# Substitutions in an antibody Fv against a Streptomycetaceae ABM domain-containing protein

Target, ABM domain-containing protein (residues unprefixed): MAIIITFELAGVGQAQYDEAVDRLTGGAGLNRPSDWPVRGLVLHAAGPTPDGGWHVTDVWESREAFEHFAAVLMPILQEVGIPTTPPLVCEAYNVVH

Starting Fv (heavy chain H:, light chain L:, each numbered sequentially): VH: QVQLVQSGAEVKKPGASVKVSCKASGYTFTRYFINWVRQAPGQGLEWMGEIYFDIGKAYYDEKFQGRVTMTRDTSISTAYMELSRLRSDDTAVYYCARRELKKHLGFPYWGQGTTVTVSS VL: DIQMTQSPSFLSASVGDRVTITCRASQSIDDDLAWYQQKPEKAPKRLIYKASTLQSGVPSRFSGSGSGTEFTLTISSLQPEDFATYYCQQYDDTRYTFGQGTKLEIK

Every structure and binding outcome here is computed, not measured.

## H:L101R + L:D93W

Following H:L101R + L:D93W, the complex is predicted to be less stable. CDR-H3 trades a hydrophobic side chain for a cation, and CDR-L3 trades an acid for a bulky indole. Neither this mutant nor the starting design docks reliably, so contacts cannot explain the difference. The start remains the incumbent.

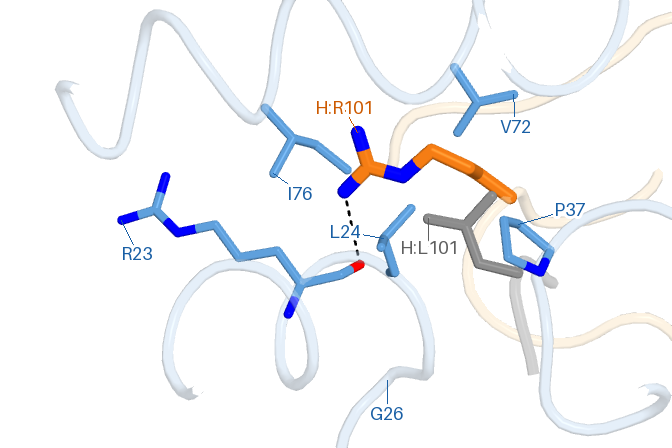
H:L101R, with the old side chain gray, the new one orange, and target residues including L24, P37 and V72 blue. In every panel, a dashed line is a polar contact in that particular model; the text follows the consensus of the predictions, so the two can differ.

## H:F33L + L:T94N

H:F33L + L:T94N, applied to the incumbent, yields a looser predicted binder. CDR-H1 loses an aromatic ring, while a CDR-L3 hydroxyl gives way to an amide. The binding mode stays unresolved.

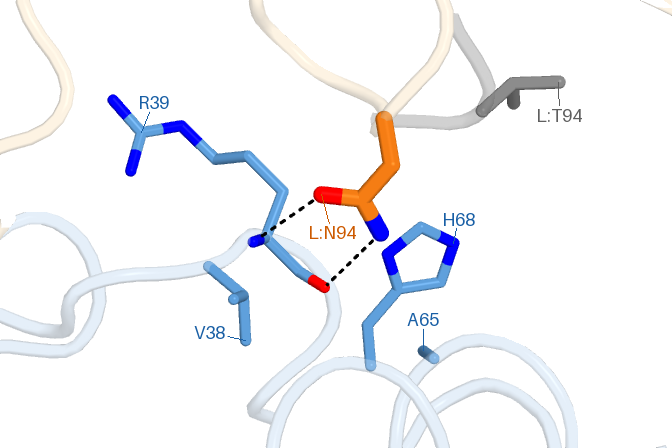
L:T94N near target V38, R39 and H68, with the old binder overlaid on the new pose.

## H:Y52N + H:K103H

Change: H:Y52N + H:K103H. Predicted verdict: destabilizing for binding. A broad CDR-H2 ring shrinks to an amide, and a CDR-H3 cation becomes a mostly neutral imidazole. There is no trustworthy interface to interpret.

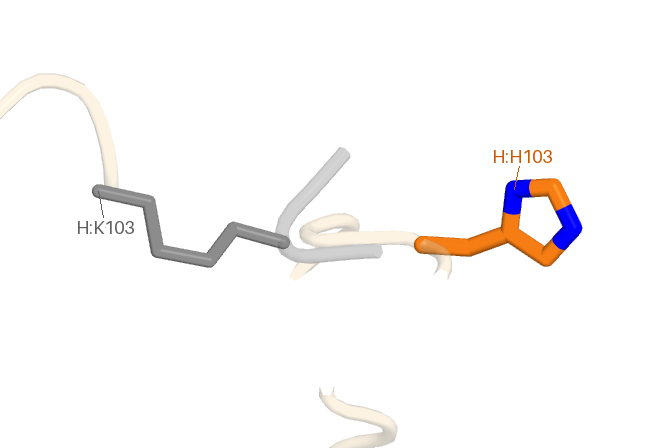
H:K103H, old binder overlaid on the new pose, with no target residue close enough to draw.

## H:R31I + H:K103G

The model says H:R31I + H:K103G weakens the interface. Two positive charges disappear, and glycine gives CDR-H3 more backbone freedom. Placement on the target is too uncertain to blame either change.

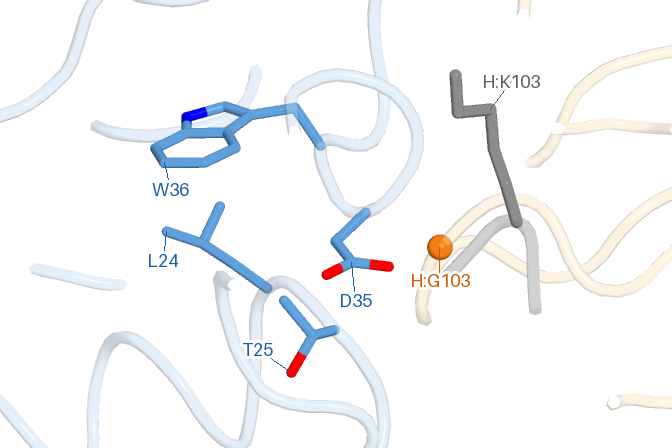
H:K103G near target T25, D35 and W36, with the old binder overlaid on the new pose.

## H:F33Y + L:Y96E

Honestly, the H:F33Y + L:Y96E mutant looks like a step backward in prediction. It adds a hydroxyl in CDR-H1 and replaces a CDR-L3 ring with an acid, without settling on the target.

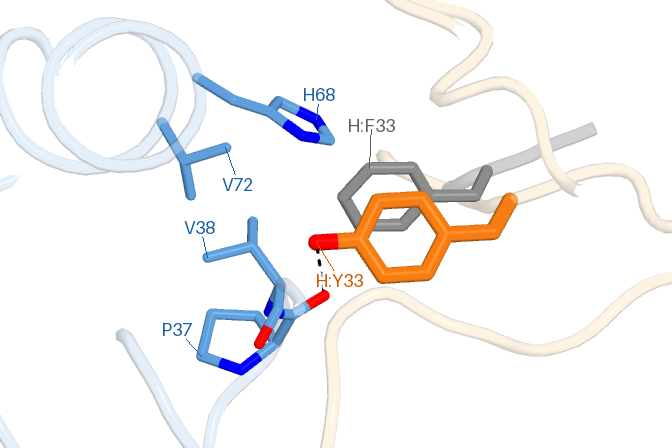
H:F33Y beside target P37, V38, H68 and V72.

## H:R31N + H:K102F

Following H:R31N + H:K102F, the modelled complex is less stable. Two heavy-chain cations become an amide and a phenyl ring. The docking is again too doubtful to supply a reason.

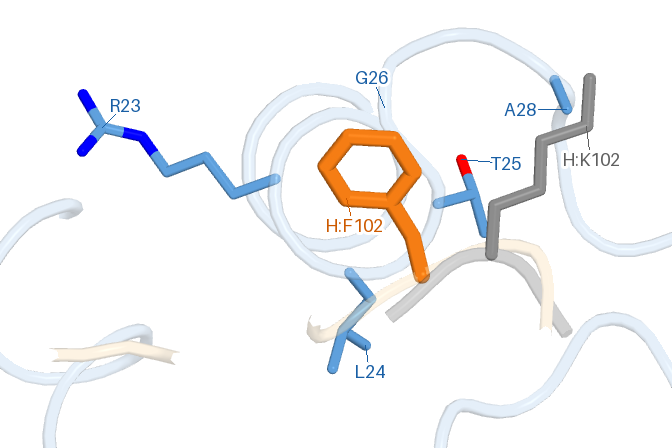
H:K102F beside target L24, T25 and G26.

## H:I55F + H:H104P

H:I55F + H:H104P yields a binder expected to be looser than the incumbent. CDR-H2 gains an aromatic ring and proline restricts the CDR-H3 backbone, but no dependable binding geometry emerges.

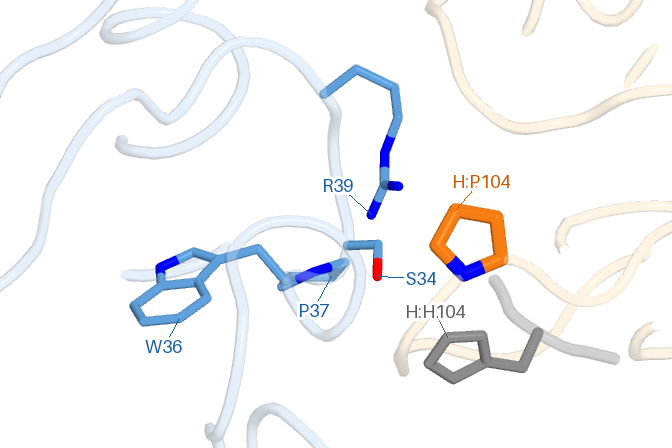
H:H104P near target P37 and R39, with the old binder overlaid on the new pose.

## H:R99M + L:D32Q

Change: H:R99M + L:D32Q. Computed verdict: destabilizing for binding. CDR-H3 loses a positive charge and CDR-L1 a negative one. Their target partners cannot be assigned before or after.

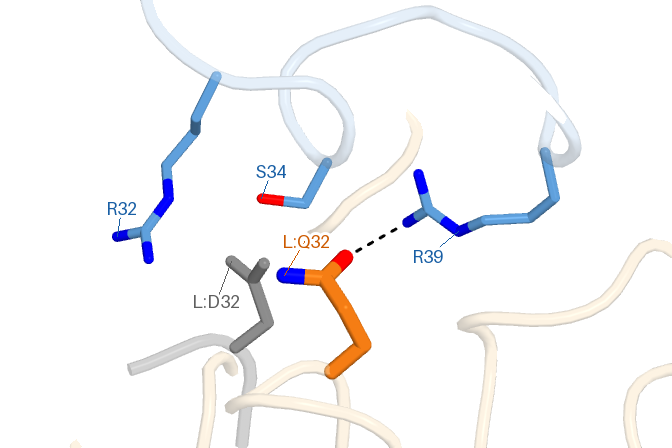
L:D32Q beside target R32, S34 and R39.

## H:Y52N + H:L101R

The model says H:Y52N + H:L101R weakens binding. Both substitutions trade hydrophobic surface for polar groups, and both have already lost in other pairings. The orientation remains uncertain, and the start is still the incumbent.

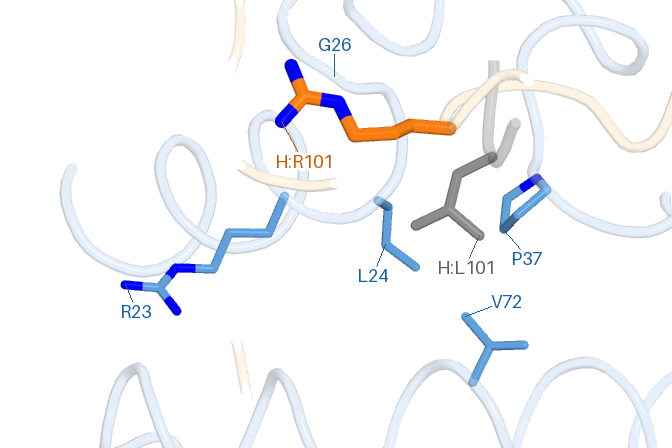
H:L101R beside target L24, P37 and V72.

## L:D92G + L:D93P

The L:D92G + L:D93P mutant looks like a large predicted improvement. Where the incumbent has no settled placement, this Fv docks convincingly. The backbone of L:G92 hydrogen-bonds to target R39, and L:P93 forms a main-chain hydrogen bond with the backbone of target G40.

Since both contacts use the binder's backbone, loop shape is a plausible cause. Glycine permits unusual turns and proline limits motion, which together may fit CDR-L3 to this target loop. Removing two adjacent acids could also help. Neither substitution is tested alone, and both carry forward in the new incumbent.

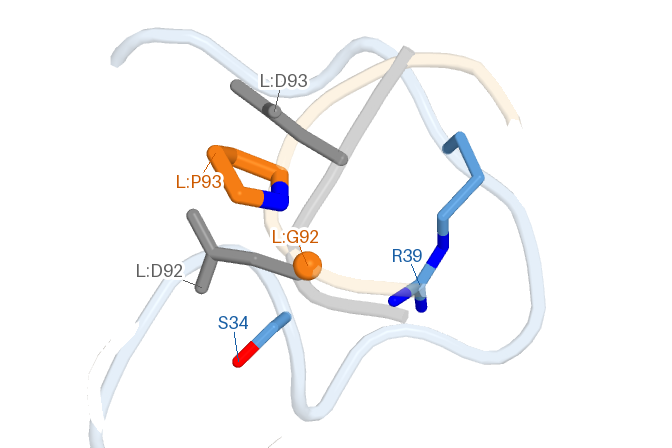
L:D92G + L:D93P beside target S34 and R39.

## H:Y52N + L:P93L

Following H:Y52N + L:P93L, the predicted complex is far less stable. In the incumbent, H:Y52 rests against A71 and V72 on a target helix, while L:P93 bonds to G40. The mutant no longer docks reliably at all. Asparagine probably covers the nonpolar helix surface poorly, and leucine may relax CDR-L3. Either could account for the loss, and neither is kept.

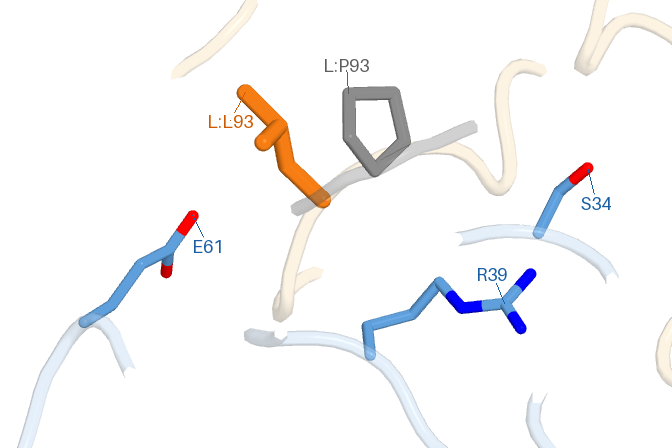
L:P93L beside target S34, R39 and E61.

## H:I55Y + H:H104P

H:I55Y + H:H104P, applied to the incumbent, yields a much tighter predicted binder. H:H104 only grazes target R39, whereas H:P104 sits against both P37 and R39. H:Y55 keeps isoleucine's contact with A71 but gives up P75.

Neighboring contacts shift too. H:K103 gains a backbone-to-backbone hydrogen bond with T25 and contact with A28, though it also approaches the like-charged R32. H:K102 draws back from T25 and G26, and L:T94 loses its hydrogen bond to E61.

Proline may hold CDR-H3 in a shape that suits the target's loops, but its effect cannot be separated from the tyrosine's. H:H104P loses when paired with H:I55F in the starting design, so its partner or the remodelled CDR-L3 probably matters. This mutant becomes the incumbent.

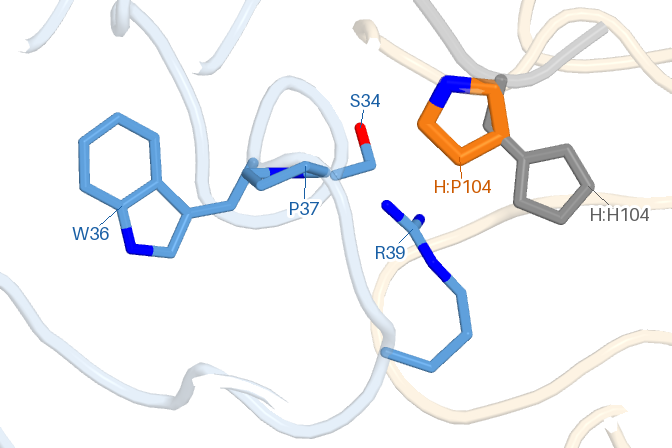
H:H104P beside target S34, W36, P37 and R39.

## H:R31N + H:K103G

Change: H:R31N + H:K103G. Predicted verdict: strongly destabilizing for binding. H:R31 forms a salt bridge with target E79, while the shorter, neutral asparagine finds no lasting partner. H:K103 bridges to D35, lies against A28 and hydrogen-bonds to the backbones of T25 and S34. Glycine retains only a faint touch on T25.

H:P104 also loses contact with P37, and L:D30 its close fit against R32. The long cations seem to anchor the heavy chain to two separate target acids, though their individual shares are unknown. The incumbent stays.

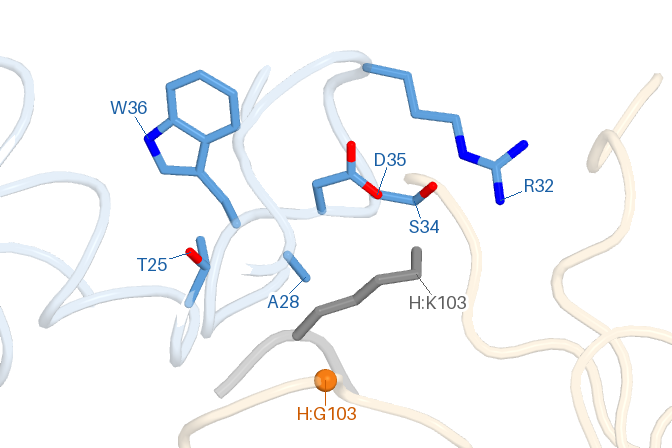
H:K103G beside target T25, A28, S34 and D35.

## H:Y52I + L:P93H

The model says H:Y52I + L:P93H greatly weakens the interface. Isoleucine still meets A71 and V72, as tyrosine does. Histidine, however, loses proline's contact with target P33 and its bond to G40, merely brushing R39 and E61.

Elsewhere, H:F33 leaves target H68, and H:K57 loses its contact and salt bridge with E67. A new hydrogen bond from H:Y55 to E79 evidently does not compensate. The direct losses point toward CDR-L3, although the smaller H:I52 could also disturb its neighbors. The incumbent holds.

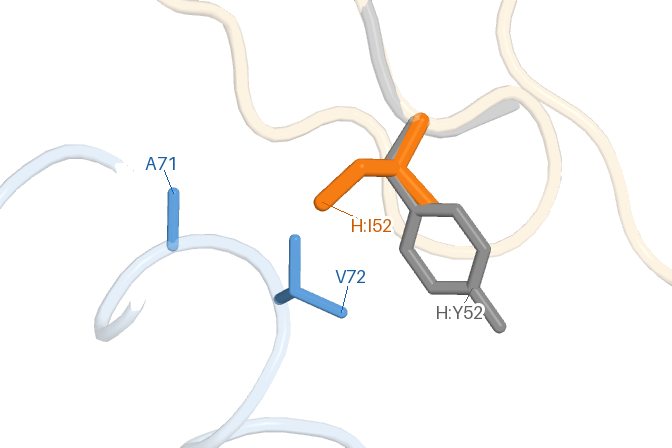
H:Y52I near target A71 and V72, with the old binder overlaid on the new pose.

## H:F33V + H:Y52H

Honestly, the H:F33V + H:Y52H mutant looks like a long step backward in prediction. The incumbent's H:F33 nestles against target V38, H68 and V72, and H:Y52 covers A71 and V72. With a smaller valine and a more polar histidine, the Fv has no dependable placement. The two large rings probably supply a surface that these replacements together cannot match, and both rings stay.

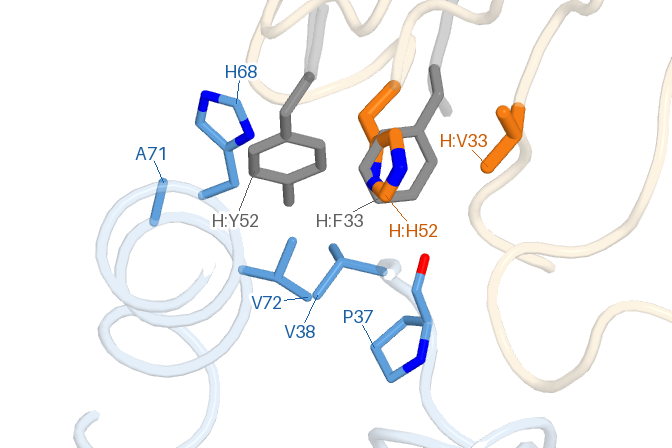
H:F33V + H:Y52H beside target V38, H68, A71 and V72.

## H:K102E + L:P93Y

Following H:K102E + L:P93Y, the computed complex is much less stable. Glutamate actually fits more closely against T25 and G26 than lysine, which only skims that region, and L:T94 regains its hydrogen bond to E61. But L:Y93 loses the P33 contact and G40 bond, keeping just a glancing approach to R39.

H:Y59 also loses its E61 hydrogen bond and A65 contact, and H:K103 its backbone bond to T25. Removing proline may shift the whole Fv, though the charge reversal could contribute. The incumbent is unchanged.

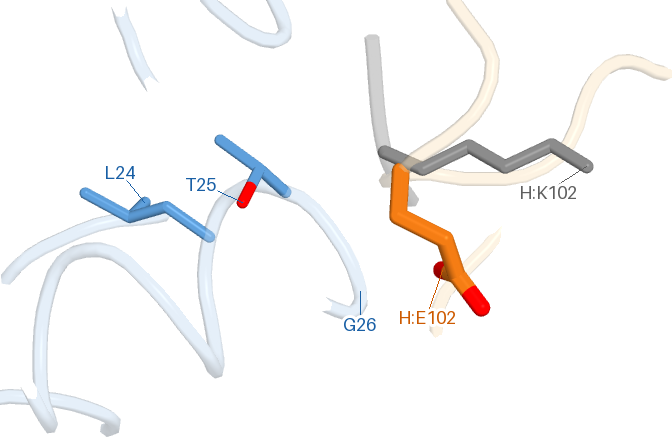
H:K102E beside target L24, T25 and G26.

## Final design: H:I55Y + H:H104P + L:D92G + L:D93P

The best design has a confidently modelled interface and is predicted to bind far better than the start.

Final sequence: VH: QVQLVQSGAEVKKPGASVKVSCKASGYTFTRYFINWVRQAPGQGLEWMGEIYFDYGKAYYDEKFQGRVTMTRDTSISTAYMELSRLRSDDTAVYYCARRELKKPLGFPYWGQGTTVTVSS VL: DIQMTQSPSFLSASVGDRVTITCRASQSIDDDLAWYQQKPEKAPKRLIYKASTLQSGVPSRFSGSGSGTEFTLTISSLQPEDFATYYCQQYGPTRYTFGQGTKLEIK

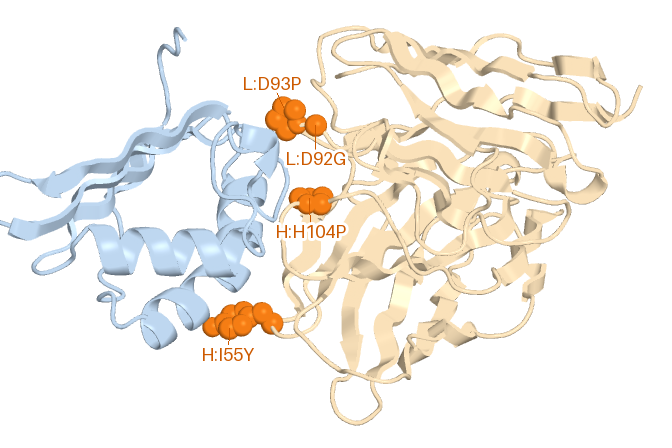
The final complex, target pale blue and binder pale orange, with side chains that differ from the start as orange spheres.

## What this target wants

The predictions favor loops shaped to meet target P37 through G40. L:G92 and L:P93 offer backbone hydrogen bonds, H:P104 adds a compact ring against P37 and R39, and H:R99 bonds to the P37 backbone. L:Y91 and L:Y96 also engage R39.

Along the target helix, they favor aromatic and hydrophobic cover: H:F33, H:Y52, H:Y55, H:Y59 and H:L101 spread over A65, H68, A71 and V72.

Around these, the favored design matches charges. H:R31 pairs with E79, H:K57 with E67 and H:K103 with D35, while L:D30, L:D31 and L:D32 surround target R32.

The predictions disfavor replacing L:P93 with leucine, histidine or tyrosine, shrinking the rings at H:F33 and H:Y52, and stripping the cations from H:R31 and H:K103. Each warning comes from paired substitutions, so the safest reading is to preserve loop shape, aromatic cover and salt bridges together.